Substitutions in a minibinder against a glutamyl-tRNA reductase dimerisation domain protein

Target sequence: MVPVLKELRDQMERVRADEVARALHRMHLSPEDRAQLEHFSQALLNKFLHQPTVALKEAAGAGRGYGLLEALKRLFGLGPRDDA

Starting binder sequence: MALEELLQIFIKQMREHLEEAKKDKNSAVAFLVGSLVEALLKEFLLKIKRALENGEFVEDLRKVYEEMEEIHEEVKEVLEELKKKS

Computed backbone of the complex, before any changes:
């Protein structure tokens, strides 16, 4: 797994978890229905990330992804940074 | 592949999920899908705005920012409509 991809996914997972908690809080759901919608939201995030992940892995595997990966690190604040 | 091209793939996913939310007859599911798309758009817009303010990746980000803003306004309208149905 490309480390930048894992960090990006982790960041988006935090967004998913926070927003789903807020959205489901407004619904008067049984614990079972809440669990099902939470699982559904995880599937939504996976679908959302699928094509970008494939494209990024393909670029990295071809050795043409270094600049793109550095741009993603810079844009999303991922990976080791120069500032302390 | 350029940064803009990768971000256009994310834009395509955002548009597709928004269209799914508009079509879903289950308002709870539609609201969840729309809320997730809105939250992801806000995250991308925040990052992109900061980069543009710092003069970073401007050629890749200017059009992407405009497109994501358009989608964000559209998804807010969808969410407001869904609230009226509840």
């Amino acid at each position: 797994m490309v480390p930048v991809l894992k960090e990006l996914r982790d960041q988006m997972e935090r967004v998913r978890a926070d927003e789903v908690a807020r959205a489901l809080h407004r619904m008067h759901l049984s614990p079972e229905d809440r669990a099902q919608l939470e699982h559904f939201s995880q599937a939504l995030l996976n679908k959302f990330l699928h094509q970008p992940t494939v494209a990024l892995k393909e670029a990295a595997g071809a050795g043409r992804g270094y600049g793109l990966l550095e741009a993603l690190k810079r844009l999303f604040g991922l990976g080791p940074r120069d500032d302390a | 592949m350029a940064l803009e091209e990768l971000l256009q793939i994310f834009i395509k996913q955002m548009r597709e999920h928004l269209e799914e939310a508009k079509k879903d007859k289950n308002s709870a599911v539609a609201f969840l899908v729309g809320s997730l798309v809105e939250a992801l758009l806000k995250e991308f817009l925040l990052k992109i705005k900061r980069a543009l303010e710092n003069g970073e990746f401007v050629e890749d980000l200017r059009k992407v920012y405009e497109e994501m803003e358009e989608i964000h306004e559209e998804v807010k309208e969808v969410l407001e409509e869904l609230k009226k149905k509840s």

The target was a tetrapyrrole biosynthesis glutamyl-tRNA reductase dimerisation domain-containing protein from a Gemmatimonadota bacterium, possibly one domain of it. The site was mainly helical and hydrophobic, running from target M12 and V15 across F40, L44, F48 and P52 to L68, L75 and F76. The 86-residue binder met it chiefly through its first two helices.

None of these binders was made or assayed, so all structures and binding effects are predictions. Each mutant was compared with the template, the best design so far. Substitutions always refer to the binder.

1. F44→L replaced a helix 2 residue that lay against target F48 and F76. It was predicted to be severely damaging and was discarded. Leucine kept target F76 and reached M12 but lost F48, suggesting that an aromatic ring bridged the two phenylalanines better.

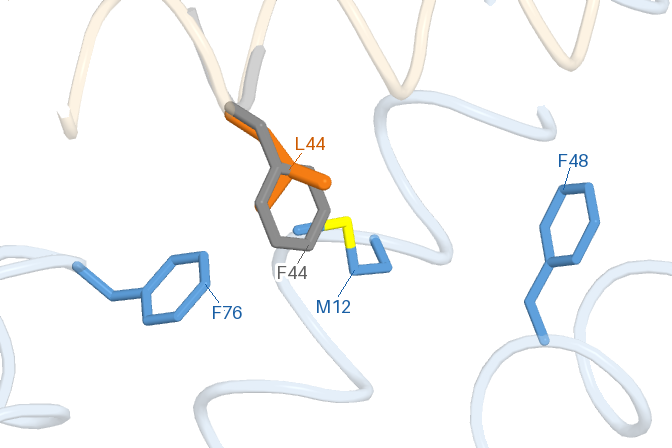
F44→L beside target M12, F48 and F76, with the old side chain gray, the new one orange and target residues blue. These views use one predicted model apiece and draw its polar contacts as dashes; some don't hold up in repeat predictions, and the text doesn't count them.

2. L36→E altered a helix 2 leucine resting on target R16 and L44. The predicted effect was neutral, and the template stayed. Glutamate retained both contacts and hydrogen-bonded to target S41 and the L45 backbone, perhaps offsetting the cost of partly burying a charge.

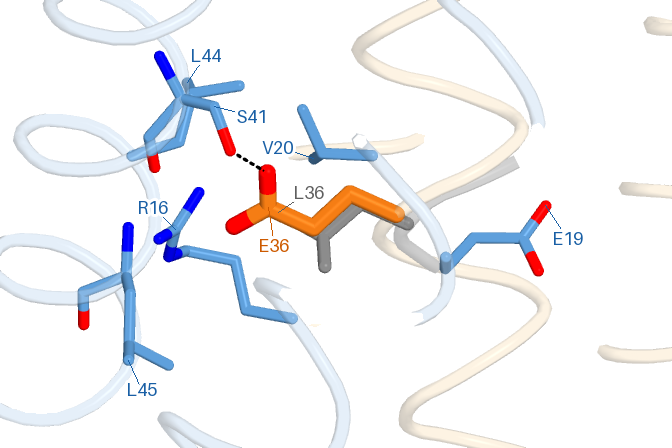
L36→E with target R16, S41, L44 and L45.

3. M14→S + I48→L + F57→W changed residues that met target F48, grazed target L75 and lay on target A71 and R74, respectively. The combination was expected to hurt greatly and was dropped. Leucine settled against target L75, but serine hardly reached F48 and tryptophan lost R74. Either loss could have contributed.

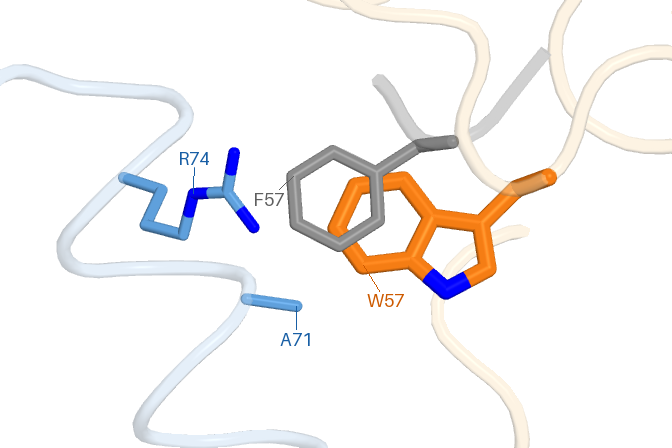
F57→W with target A71 and R74.

4. In L6→I + F10→Y + K47→L, the original L6 touched target P52, L68 and L72; F10 touched target F48, L49 and P52; and K47 touched target L75 and F76. Heavy damage was predicted, leaving the template in place. Isoleucine traded target L72 for L56, tyrosine lost L49, and leucine kept the lysine's partners. The added hydroxyl may have suited this nonpolar patch poorly, but its effect was not isolated.

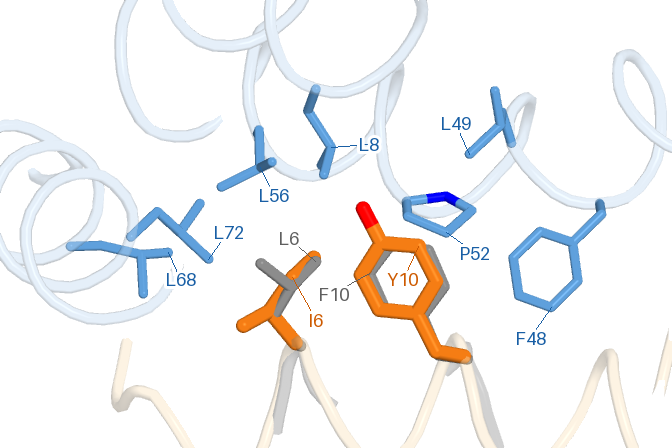
L6→I + F10→Y with target F48, L49, P52, L56, L68 and L72.

5. F10→Y + L32→Q + F57→Y revisited binder F10 and F57 and replaced a leucine on target V20 and L37. This mutant was expected to hurt and was not kept. Binder Y57 preserved its contacts, whereas Y10 again lost target L49 and Q32 lost target V20. Binder A28 and F31 also loosened, consistent with poorer packing around the polar glutamine.

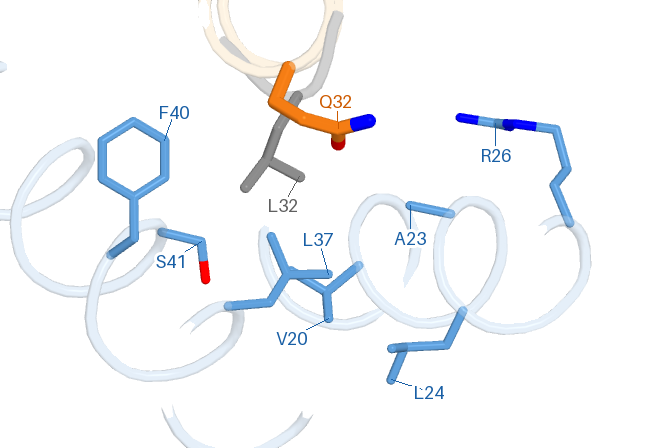
L32→Q with target V20, A23, L24 and L37.

6. E43→H replaced a helix 2 glutamate that touched target V15. It was predicted to be advantageous and became the template. Histidine hydrogen-bonded to target Q11 and lay against M12, V15 and F76, while binder F44 took over the M12 contact from binder L40. A ring able to both pack and hydrogen-bond probably suited this partly nonpolar spot better than a carboxylate.

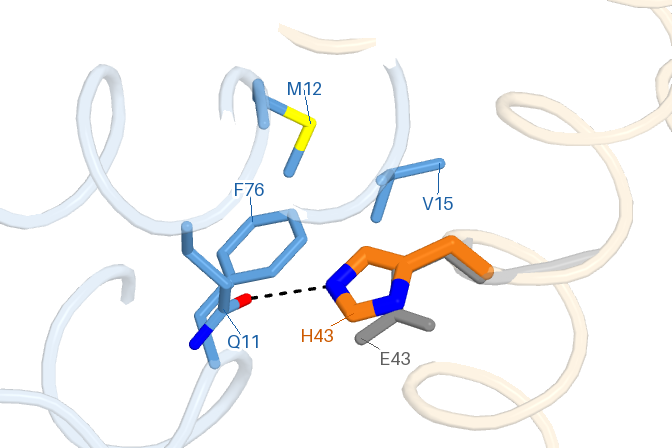
E43→H with target Q11, M12, V15 and F76.

7. L40→F enlarged a helix 2 residue contacting target V15 and F48. Predicted to be tolerated without benefit, it was not adopted. Phenylalanine additionally reached target M12, R16, L44 and L45. There appeared to be room for a ring, but more contact did not mean better predicted binding.

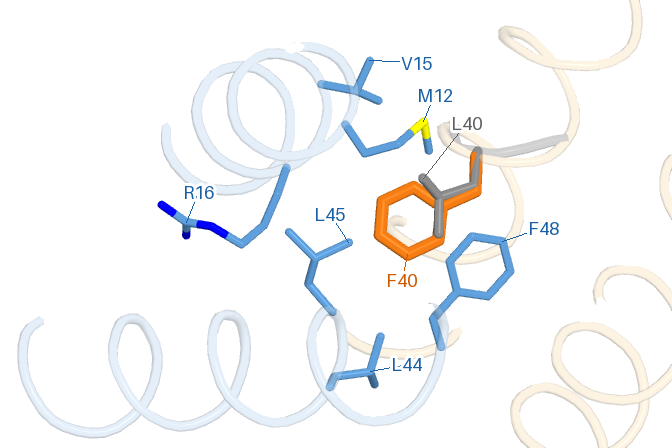
L40→F with target M12, V15, R16, L44, L45 and F48.

8. L6→I + F31→Y + I48→L combined the leucine on target P52, L68 and L72 with two lightly engaged residues, F31 near target A23, R26 and M27, and I48 near target L75. No appreciable change was predicted, and the template was retained. Isoleucine touched target P52 and L56, tyrosine sat on A23 and M27, and leucine met L75. This tolerance suggested that the other substitutions in mutants 3 and 4 had done the harm, although the template had since changed.

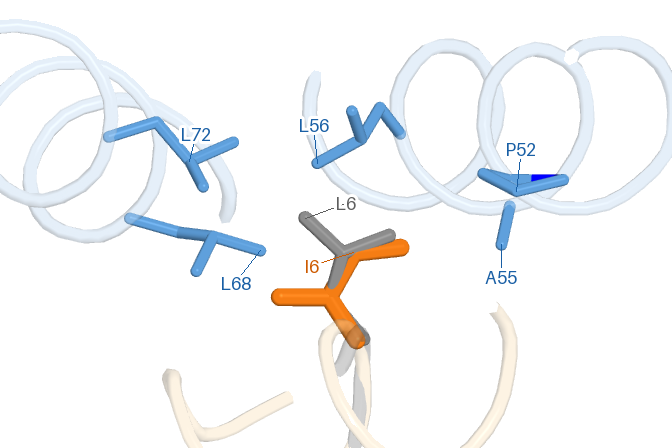
L6→I with target P52, L56, L68 and L72.

9. I9→R + A39→P + F44→A removed residues lying on target Q51 and P52, on target E19, and on target M12, F48 and F76, respectively. The set was predicted to be highly damaging and was rejected. No reliable bound arrangement emerged. Proline within helix 2 and loss of the aromatic ring were both plausible causes.

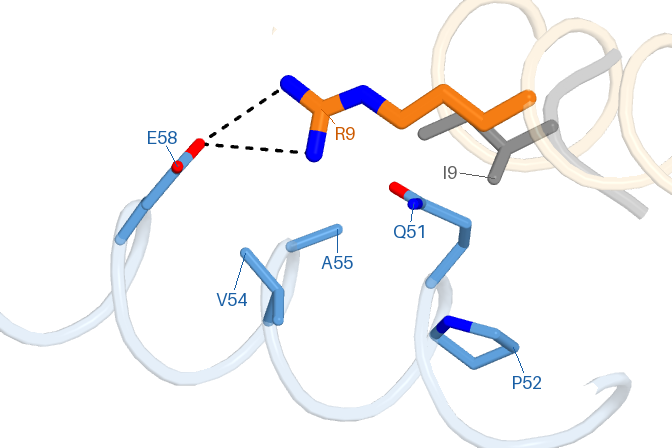
I9→R with target Q51, P52 and A55.

10. E16→L changed a helix 1 residue with no persistent target contact. It was expected neither to help nor to hurt, and was left out. Leucine likewise found no steady partner, which probably explained the indifference.

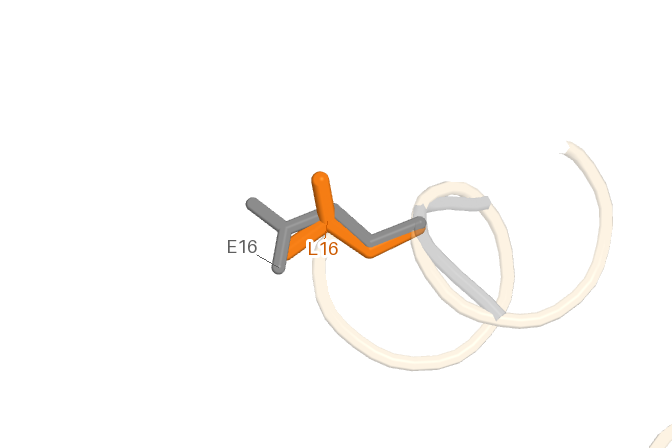
E16→L, with no target residue close enough to be drawn.

11. A28→N + V33→I + N54→R involved helix 2 residues that touched target M27, touched target F40 and L44, and had no stable partner, respectively. Together they were expected to help, and all entered the template. Asparagine and isoleucine kept the earlier contacts, while arginine hydrogen-bonded to the target R74 backbone. Binder H17 also bonded to the target L44 backbone. The new bonds or fuller packing by isoleucine may have helped, but no substitution could be credited alone.

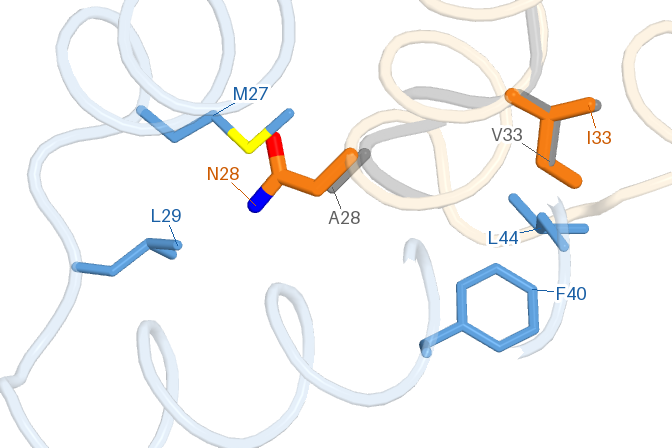
V33→I + A28→N with target M27, L29, F40 and L44.

12. In I9→L + L40→F + R62→E, I9 had contacted target Q51 and P52, L40 had contacted target V15 and F48, and R62 had no steady partner in helix 3. The mutant was predicted to be tolerated but did not displace the template. Leucine kept only target P52, phenylalanine again spread across its neighbours, and glutamate remained unengaged. As before, the larger ring brought no evident gain.

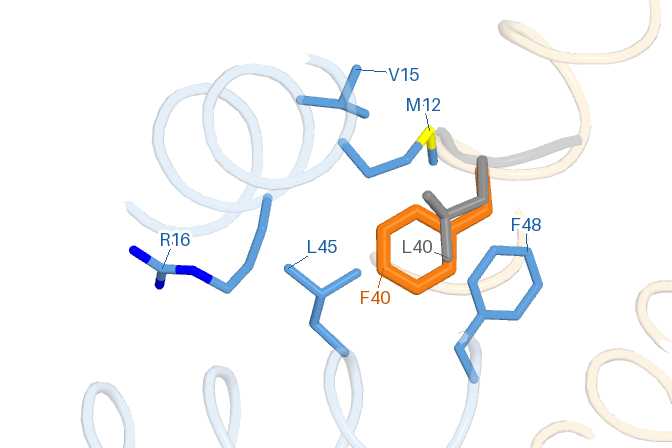
L40→F with target M12, V15, R16, L45 and F48.

13. L36→V + F44→T + I48→P altered helix 2 where it met target R16 and L44, met target M12, F48 and F76, and skimmed target L75. Severe damage was predicted, and the template stood. The complex could not be modelled with confidence. Proline and the β-branched residues may have destabilized the helix, compounding the loss of the ring.

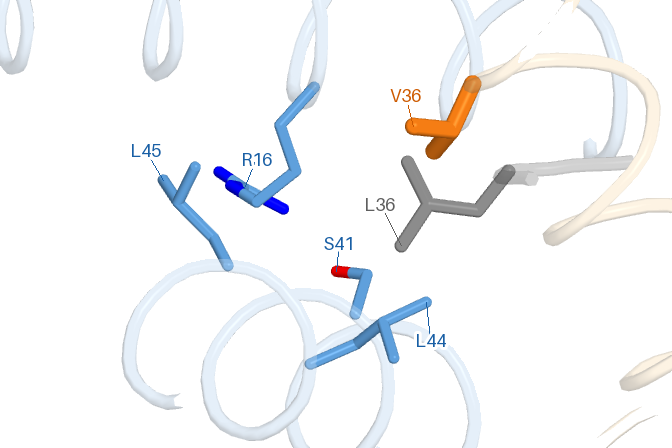
L36→V with target R16, S41, L44 and L45.

14. I9→N + L40→M + E56→N replaced the isoleucine on target Q51 and P52, the leucine on target V15 and F48, and a loop glutamate salt-bridged to target R74. Expected to hurt substantially, the mutant was set aside. Binder N9 kept only target P52, M40 exchanged target V15 for M12, and N56 hydrogen-bonded to target R74. Binder M1 also lost its contacts. The missing charge pair or weaker helix 1 packing could have been responsible.

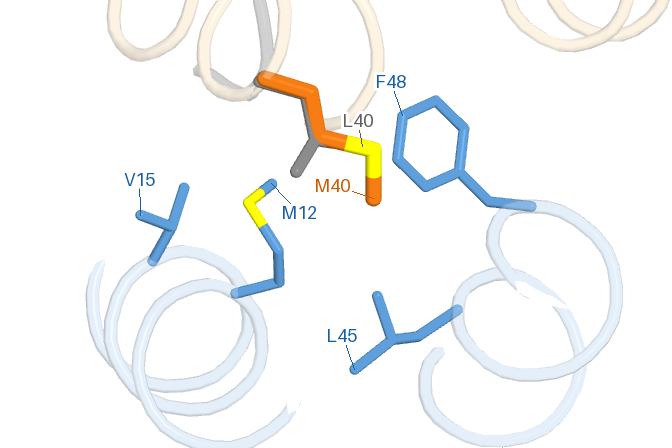
L40→M with target M12, V15, L45 and F48.

15. I9→M + L32→F + E56→L changed the same isoleucine and glutamate, along with the leucine on target V20, L24 and L37. The prediction was strongly damaging, so none was kept. Methionine touched target P52 and A55, and phenylalanine lost L24 but added A23, F40 and S41. Binder L56 scarcely reached target R74. Loss of the salt bridge, shared with mutant 14, was a plausible but unisolated cause.

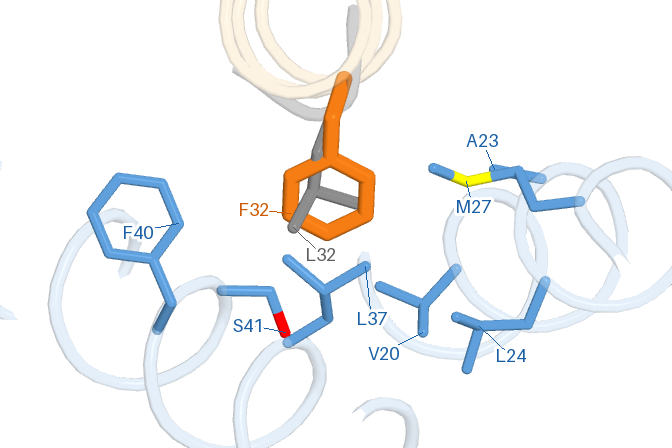
L32→F with target V20, A23, L24, L37, F40 and S41.

16. L6→V + L61→R + K83→R replaced a leucine on target P52, L56, L68 and L72, a helix 3 leucine just reaching target L75, and a lysine near the like-charged target R26. It was predicted to be damaging and was not retained. Valine lost target P52 and L72, binder R61 had no steady contact, and binder R83 remained near target R26. Valine was perhaps too short for its pocket, though the arginines may also have contributed.

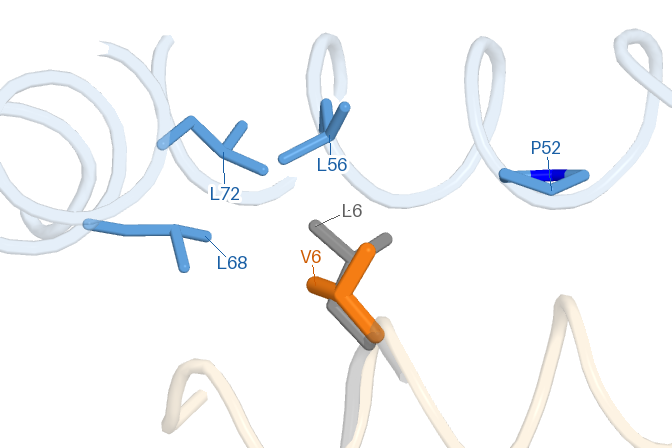
L6→V with target P52, L56, L68 and L72.

The best design was mutant 11, carrying A28→N + V33→I + E43→H + N54→R, and it was predicted to bind better than the starting design.

Final binder sequence: MALEELLQIFIKQMREHLEEAKKDKNSNVAFLIGSLVEALLKHFLLKIKRALERGEFVEDLRKVYEEMEEIHEEVKEVLEELKKKS

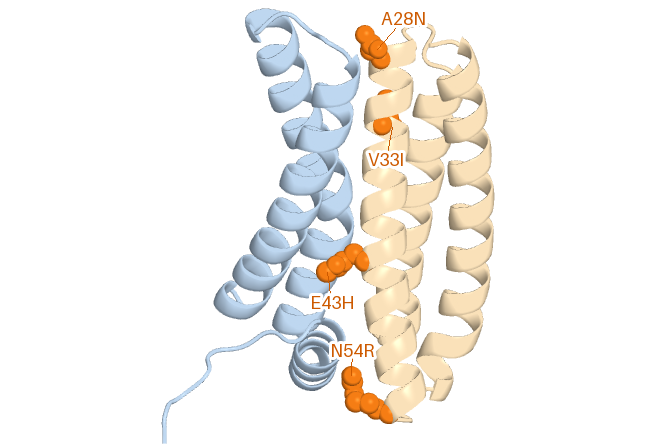
The final complex, with the target pale blue, the binder pale orange and side chains that differ from the start as orange spheres.

The predictions favored a continuous hydrophobic face with polar bonds at its margins. The clearest preferences, from single substitutions, were for binder F44 against target M12, F48 and F76, and for binder H43 bonding to target Q11. Combined mutants suggested keeping leucine or isoleucine at binder position 6, F10 and M14 against target F48, and L32 on target V20 and L37. They also favored binder N28, I33 and R54 as a group, and an acidic residue at binder position 56 to pair with target R74. Binder position 36 accepted glutamate and position 40 accepted phenylalanine, neither with predicted gain. The predictions argued against shrinking binder F44 and, less directly, against prolines in helix 2, polar groups at binder positions 10 and 32, and loss of the salt bridge.